The target is an endonuclease from Coriobacteriia.

Target sequence: MNTNPTLQDRAVEAAARFLEVRGYETLATGWKSPETRGTIDLVARDPESDDLVFVDVSARPNSGAGFGDGRNDRETMELLAVSWLVENDFAESVGVRFDKISMIVVGEDRALLRHHINAFGEA

Starting minibinder sequence: SSFEVKRRVVKKDGKEYAFFFFPFLPSGIFVIQFLPANVKVEDVLAFIKEKAGKSPDEITKEELKEILKEYLEELKAQ

Here is the predicted structure of the unmutated complex.
């Protein structure tokens, strides 16, 4: 049994704080779908656009390998997002965005952070 | 020119919900819409083109939300 928060748990909390400082509203963290396998690390609302932002959060120790890409691919993020929308009774149309927040731990209480807006968009 | 719209179906309590993901090029922002599960992507695109009177590339997110709301209301009236 693991009773201590994992690196991932702490990274999600840090990502939520990072966005809250920037005016985002946190709607959920570590949300698991009753129907679909996987987890949405963070669901937030962008204060500027009122879009729902679904965030994949990753964190790595500073090993020289660089930032990670997280575990969810675009298709998984889309399935999780629609599951969240159904469970939360959102309206017929809503703006949605898929972001990544990646961290590299560089000290006991310090991490390098990148926020990639629309990180799952097509080119 | 057309843009790729993805359709996803989710079941809850025996009811099917169809979601359509509309990419907003060049922004990359998607708009999800609940529509009846029997709706085809091509029908949604035709409705958008008719109501907007312009290329999908030129539609704002707010315009699309309004158009899709109208479409859902028309489907409910059938």
């Amino acid at each position: 049994m693991n009773t201590n928060p994992t690196l991932q748990d702490r990274a999600v909390e840090a990502a939520a704080r990072f966005l809250e400082v920037r005016g985002y509203e946190t709607l959920a963290t570590g949300w698991k779908s009753p129907e679909t396998r996987g987890t949405i690390d963070l669901v937030a609302r962008d204060p500027e656009s009122d879009d729902l932002v679904f965030v994949d959060v990753s964190a790595r120790p500073n090993s020289g390998a660089g930032f990670g890409d997280g575990r969810n691919d675009r298709e998984t993020m889309e399935l999780l997002a629609v599951s969240w929308l159904v469970e939360n009774d959102f309206a017929e149309s809503v703006g949605v965005r898929f972001d990544k927040i990646s961290m590299i731990v560089v000290g006991e209480d310090r991490a390098l952070l990148r926020h990639h807006i629309n990180a799952f968009g097509e080119a | 020119s057309s843009f790729e719209v993805k359709r996803r179906v989710v079941k809850k309590d025996g009811k099917e919900y169809a979601f359509f993901f509309f990419p907003f090029l060049p922004s990359g922002i998607f708009v999800i819409q609940f529509l009846p599960a029997n709706v085809k992507v091509e029908d949604v695109l035709a409705f958008i083109k008719e109501k907007a009177g312009k290329s999908p590339d030129e539609i704002t997110k707010e315009e699309l939300k309004e158009i899709l709301k109208e479409y859902l209301e028309e489907l409910k009236a059938q």

All structures and binding outcomes here are computed predictions rather than measurements.

## Mutant 1

Relative to the starting design, binder Leu72 to Lys makes the predicted interaction neither stronger nor weaker. This helix 2 leucine has no lasting contact with the target. Lysine reaches the backbone of target Ala91, but its hydrogen bond brings no evident benefit, and it is not kept.

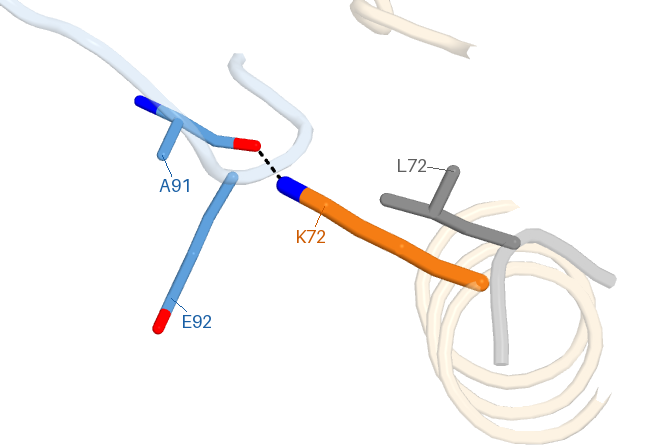
Leu72 to Lys beside target Ala91 and Glu92, with the old side chain gray, the new one orange and target residues blue. In every panel, a dashed line is a polar contact in that particular model; the text goes by what most predictions agree on, which may be fewer bonds.

## Mutant 2

For binder Phe47 to Tyr, predicted affinity shows no departure from the starting design. Neither ring engages the target steadily from helix 1, and despite contacts gained elsewhere, phenylalanine stays.

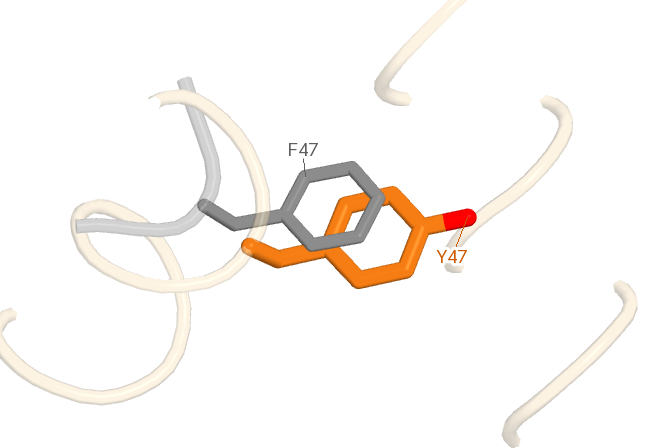
Phe47 to Tyr, with no target residue near enough to draw.

## Mutant 3

If binder Pro23 to Gln and Phe30 to Tyr are made together, binding is predicted to be far better. On strand 2, glutamine replaces an unengaged proline and hydrogen-bonds to target Arg74 and the Phe120 backbone. On strand 3, tyrosine retains the backbone pairing with target Val96 and the packing against Phe98, trades packing against Arg74 for Glu78 and Val96, and hydrogen-bonds to Glu78. Binder Pro26 also gains a backbone bond to target Glu122.

Both replacements plausibly satisfy polar groups beside a hydrophobic patch, though their shares cannot be separated. Both are carried forward.

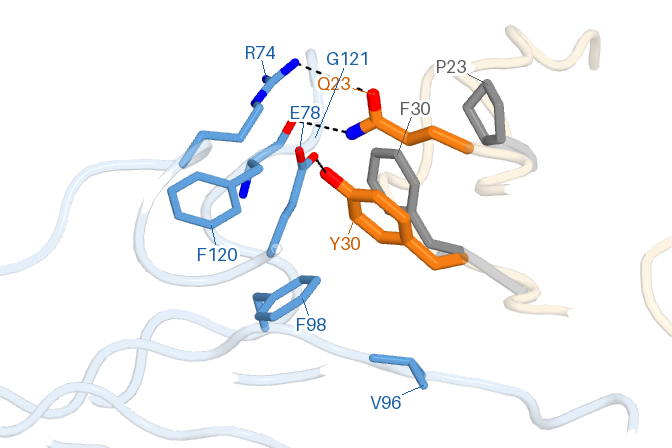
Pro23 to Gln and Phe30 to Tyr with target Arg74, Glu78, Val96, Phe98 and Phe120.

## Mutant 4

With binder Lys6 to Gly, Phe19 to Tyr and Phe34 to Met, the modelled grip is no tighter or looser than that of the best design so far. Glycine removes a strand 1 salt bridge to target Glu78. Tyrosine, on strand 2, adds target Leu85 to its Val82 and Val86 contacts and hydrogen-bonds to the Phe90 backbone, while methionine, on strand 3, newly meets target Ala91. Gains and losses may cancel; none is kept.

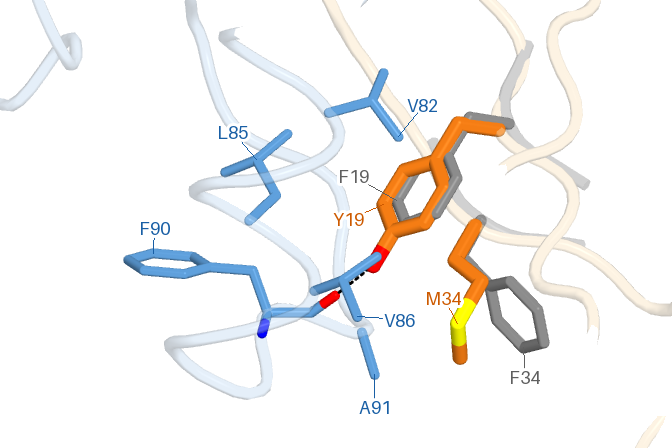
Phe19 to Tyr and Phe34 to Met with target Val82, Leu85, Val86, Phe90 and Ala91.

## Mutant 5

Relative to the best design so far, binder Lys65 to Thr weakens the predicted interaction. The helix 2 lysine only grazes target Ser93 and Gly95, and threonine only Ser93. Binder Lys12 also stops packing against target Glu87, but these small differences do not clearly explain the decline. Lysine stays.

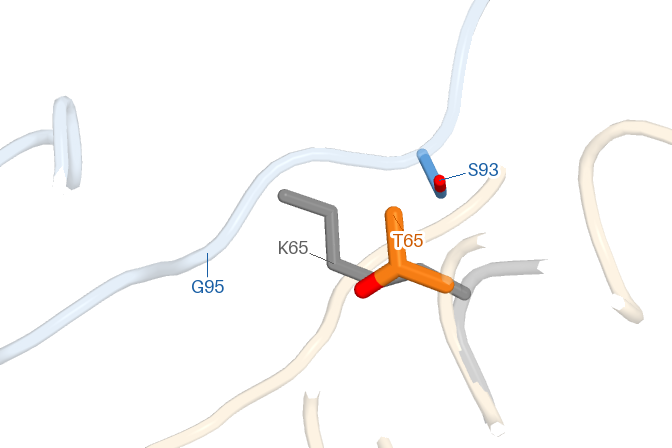
Lys65 to Thr near target Ser93 and Gly95.

## Mutant 6

For binder Lys6 to Arg and Lys12 to Asn, both on strand 1, computed affinity is about level with the best design so far. Arginine preserves the salt bridge to target Glu78 but approaches the like charge of Arg74. Asparagine exchanges a salt bridge with target Glu87 for a hydrogen bond, stays against Val86 and meets Glu35. Neither is adopted.

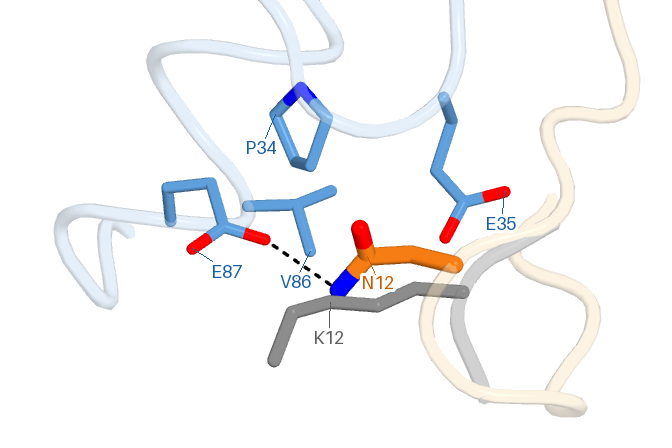
Lys12 to Asn with target Glu35, Val86 and Glu87.

## Mutant 7

If binder Arg8 to Gly, Phe19 to Leu and Ile32 to Leu are made, binding is expected to be poorer. On strand 1, glycine forfeits salt bridges to target Glu75 and Glu78 and contact with Leu79. Binder Leu19 reaches target Val82 but no longer Val86, whereas binder Leu32 preserves its strand 3 contacts. Lost charge pairing and hydrophobic coverage may both matter, and the mutant is discarded.

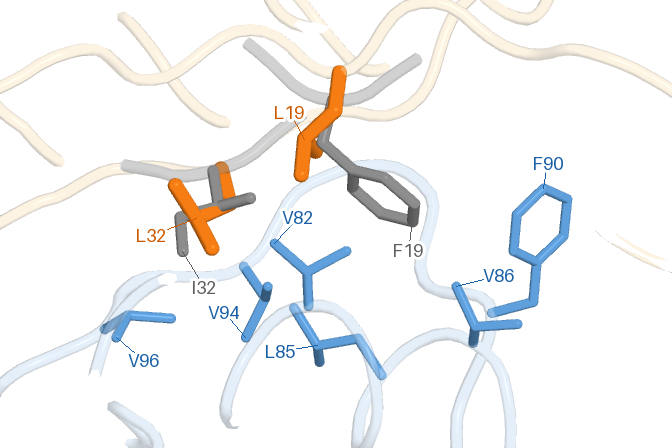
Phe19 to Leu and Ile32 to Leu with target Val82, Leu85, Val86 and Val96.

## Mutant 8

With binder Phe21 to Leu, the predicted grip is tighter than before. Both side chains rest against target Glu78 and Val82 from strand 2. The smaller leucine may let the sheet settle better on this target helix: binder Lys6 and Val10 gain packing against target Glu78 and Val86, respectively, and binder Lys12 forms a salt bridge with target Asp89. Leucine is carried forward.

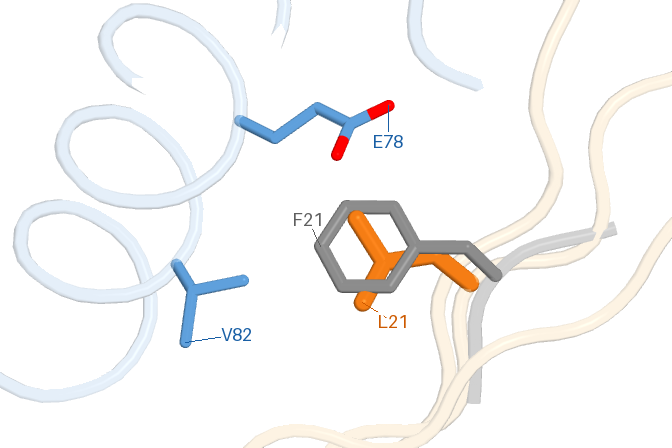
Phe21 to Leu with target Glu78 and Val82.

## Mutant 9

Relative to the best design so far, binder Gln33 to Tyr makes the modelled interaction weaker. On strand 3, glutamine hydrogen-bonds to the backbones of target Ala91 and Ser93. Tyrosine still lies against target Glu92 and Ser93 but makes neither bond, suggesting that this loop suits a flexible amide better than a ring. Glutamine stays.

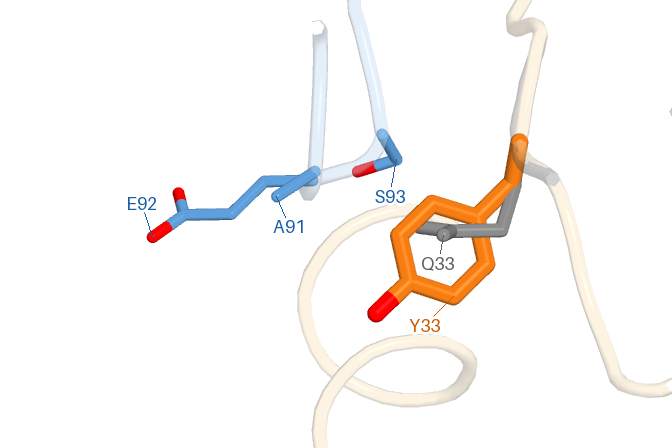
Gln33 to Tyr with target Ala91, Glu92 and Ser93.

## Mutant 10

For binder Ile29 to Phe, Val31 to Lys and Gln33 to Arg, all on strand 3, predicted affinity declines. Phenylalanine meets target Asp51 and Gly95 instead of Arg97, and lysine, like valine, only brushes the target. Arginine gains a salt bridge to target Glu92 but loses glutamine's hydrogen bonds to the loop backbone, possibly a poor exchange. None is kept.

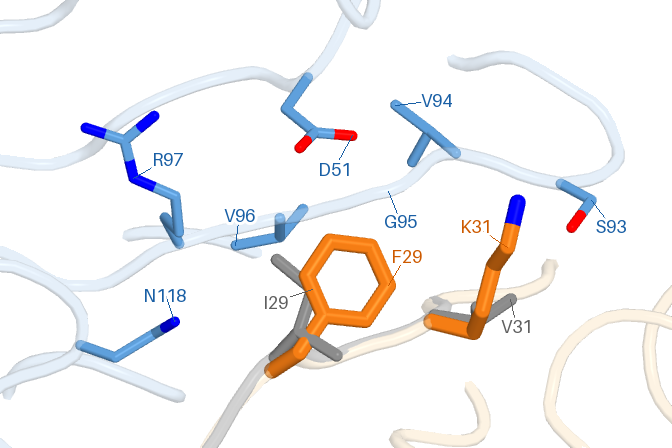
Ile29 to Phe and Val31 to Lys with target Asp51, Ser93, Gly95 and Arg97.

## Mutant 11

If binder Leu21 to Tyr and Phe34 to Ile are made, binding is expected to be poorer. Tyrosine adds a hydrogen bond to the target Glu78 backbone, yet the strand 1 contacts that arrived with leucine disappear, consistent with a ring being too bulky here. Binder position 34 only skims target Phe90 and Ala91 with either side chain. The mutant is dropped.

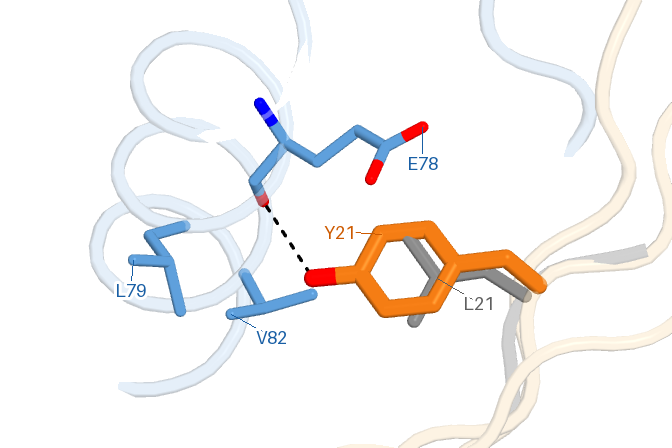
Leu21 to Tyr with target Glu78, Leu79 and Val82.

## Mutant 12

With binder Lys12 to Arg, Leu21 to Tyr and Gly28 to Tyr, the computed grip is far looser than that of the best design so far. Arginine pairs with target Glu35 and Glu87 instead of Asp89. Binder Tyr21 still meets target Glu78 and Val82, but binder Lys6, Val10 and Phe19 lose packing. On strand 3, Tyr28 sets a ring against target Gly121 and Glu122, where glycine made little contact. Added bulk may displace the sheet; none is retained.

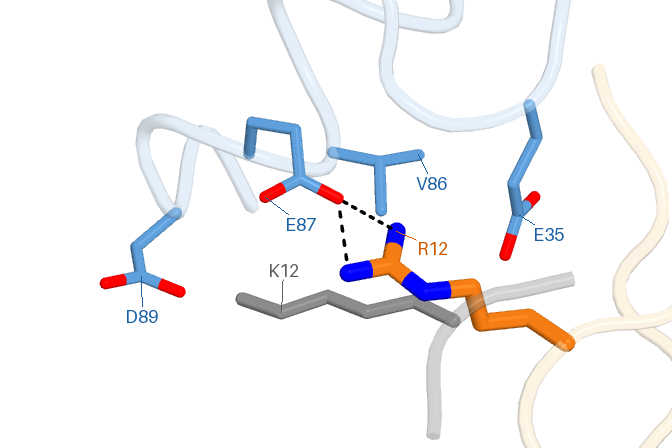
Lys12 to Arg with target Glu35, Val86, Glu87 and Asp89.

## Mutant 13

Relative to the best design so far, binder Ile29 to Asn and Ile32 to Glu make the predicted interaction far weaker. Asparagine gives up packing against target Arg97 for a hydrogen bond to Asn118. Glutamate keeps the backbone pairing with target Val94 but places a charge against hydrophobic Leu85, Val94 and Val96. Burying it is probably costly, although this effect is not isolated. Both are rejected.

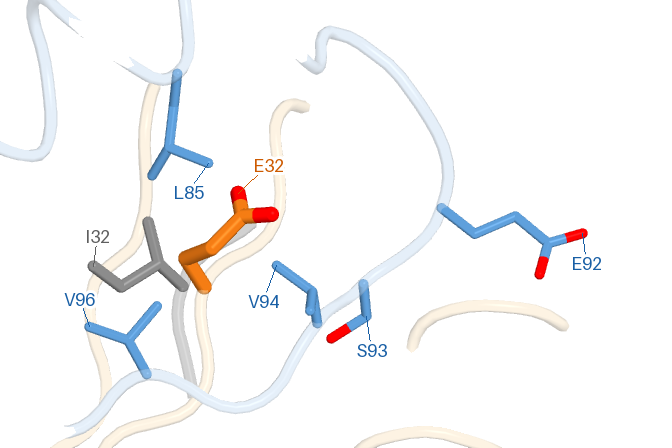
Ile32 to Glu with target Leu85, Val94 and Val96.

## Mutant 14

For binder Ile29 to Leu, Tyr30 to Phe and Lys65 to Arg, modelled affinity falls below the best design so far. Leucine retains target Arg97 and adds Asn118, and arginine adds hydrogen bonding and packing around target Ser93 and Val94. Phenylalanine loses both the hydrogen bond and the packing with target Glu78, a plausible but unproven cause. None is kept.

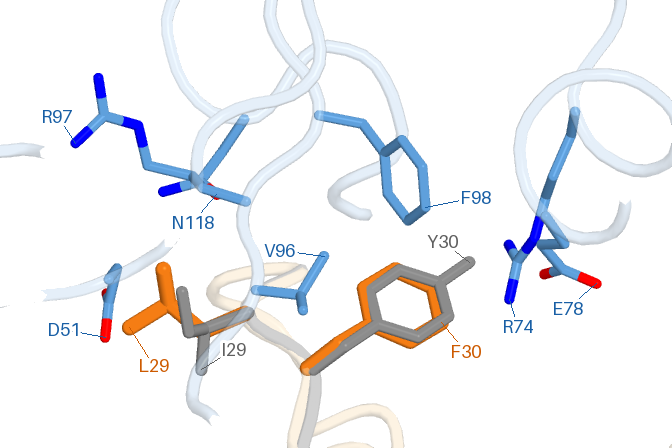
Ile29 to Leu and Tyr30 to Phe with target Glu78, Val96, Arg97, Phe98 and Asn118.

## Mutant 15

If binder Lys6 to Ile is made, binding is predicted to be comparable. Isoleucine loses the salt bridge and packing with target Glu78, while binder Arg8 gains contact with target Glu75. The lysine's bridge appears dispensable, perhaps because the neighbouring arginine serves the same acidic patch. The replacement is not adopted.

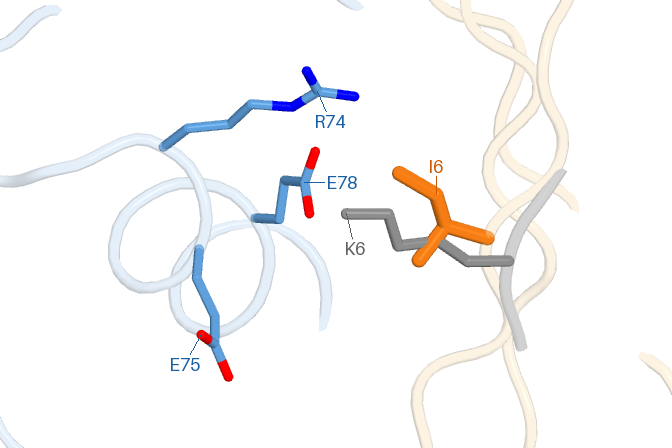
Lys6 to Ile near target Arg74, Glu75 and Glu78.

## Mutant 16

With binder Ser27 to Thr, Ile32 to Val and Phe34 to Met, the predicted grip is tighter than before. Threonine, in a loop, remains at the fringe of target Asn118 and Gly121. Valine preserves hydrophobic contact with target Leu85 and Val96 and backbone pairing with Val94. Flexible methionine settles against target Ala91, which phenylalanine hardly reached, and binder Lys11 meets target Glu35. No single replacement can be credited, particularly as methionine also appears in the neutral mutant 4. All three are carried forward.

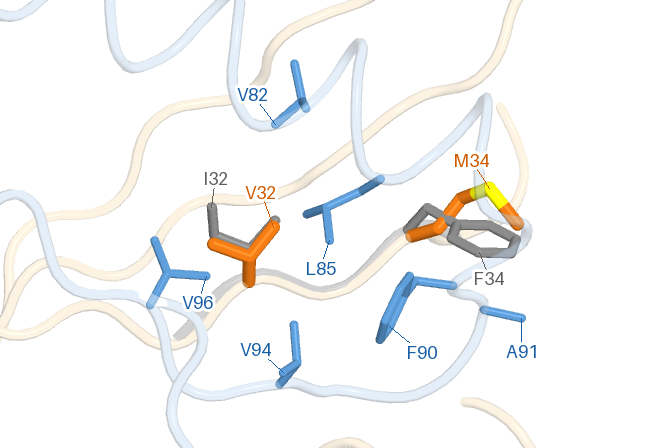
Ile32 to Val and Phe34 to Met with target Leu85, Ala91, Val94 and Val96.

## Mutant 17

Relative to the best design so far, binder Gln23 to Tyr, Ile29 to Asn and Gln33 to Phe weaken the computed interaction. Tyrosine keeps the bond to the target Phe120 backbone but lies against Arg74 without hydrogen bonding. Asparagine loses target Arg97, and phenylalanine cannot reproduce glutamine's bonds to target Ala91 and Ser93. Any of these losses may contribute, and the mutant is discarded.

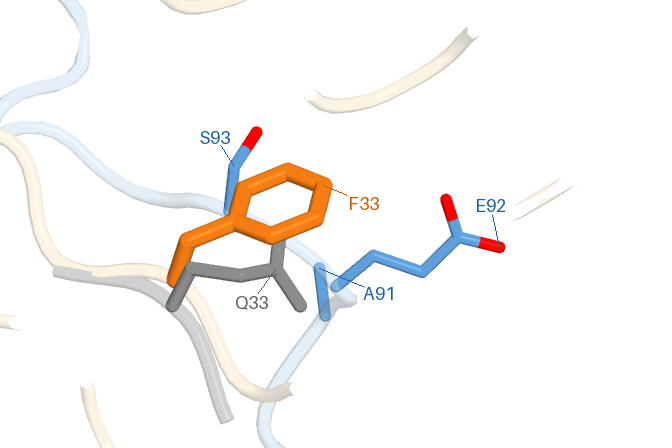
Gln33 to Phe with target Ala91, Glu92 and Ser93.

## What the predictions favor

The best design overall is mutant 16, predicted to bind far better than the start. It carries Phe21 to Leu, Pro23 to Gln, Ser27 to Thr, Phe30 to Tyr, Ile32 to Val and Phe34 to Met.

Final sequence: SSFEVKRRVVKKDGKEYAFFLFQFLPTGIYVVQMLPANVKVEDVLAFIKEKAGKSPDEITKEELKEILKEYLEELKAQ

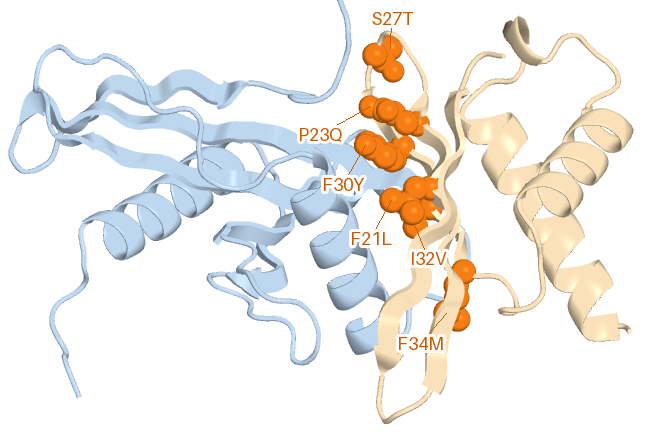
The final complex, with the target pale blue, the binder pale orange and side chains that differ from the start as orange spheres.

The predictions favor a binder strand that pairs with the backbone of target Val96 and Val94 through positions 30 and 32, with nonpolar side chains at binder positions 10, 19, 21 and 32 covering target Val82, Leu85 and Val86. Leucine suits position 21, and valine or isoleucine suits 32. Around this core, they favor hydrogen-bonding side chains: binder Gln23 for target Arg74 and Phe120, Tyr30 for target Glu78, and Gln33 for the target loop at Ala91 and Ser93. Binder Ile29 against target Arg97, Arg8 facing the acidic helix, and Lys65 appear worth retaining, whereas position 6 is tolerant.

They disfavor rings at binder positions 21 and 33 and threonine at 65. On the less certain evidence of combined replacements, they also disfavor a charge at 32, bulk at 28 and asparagine at 29.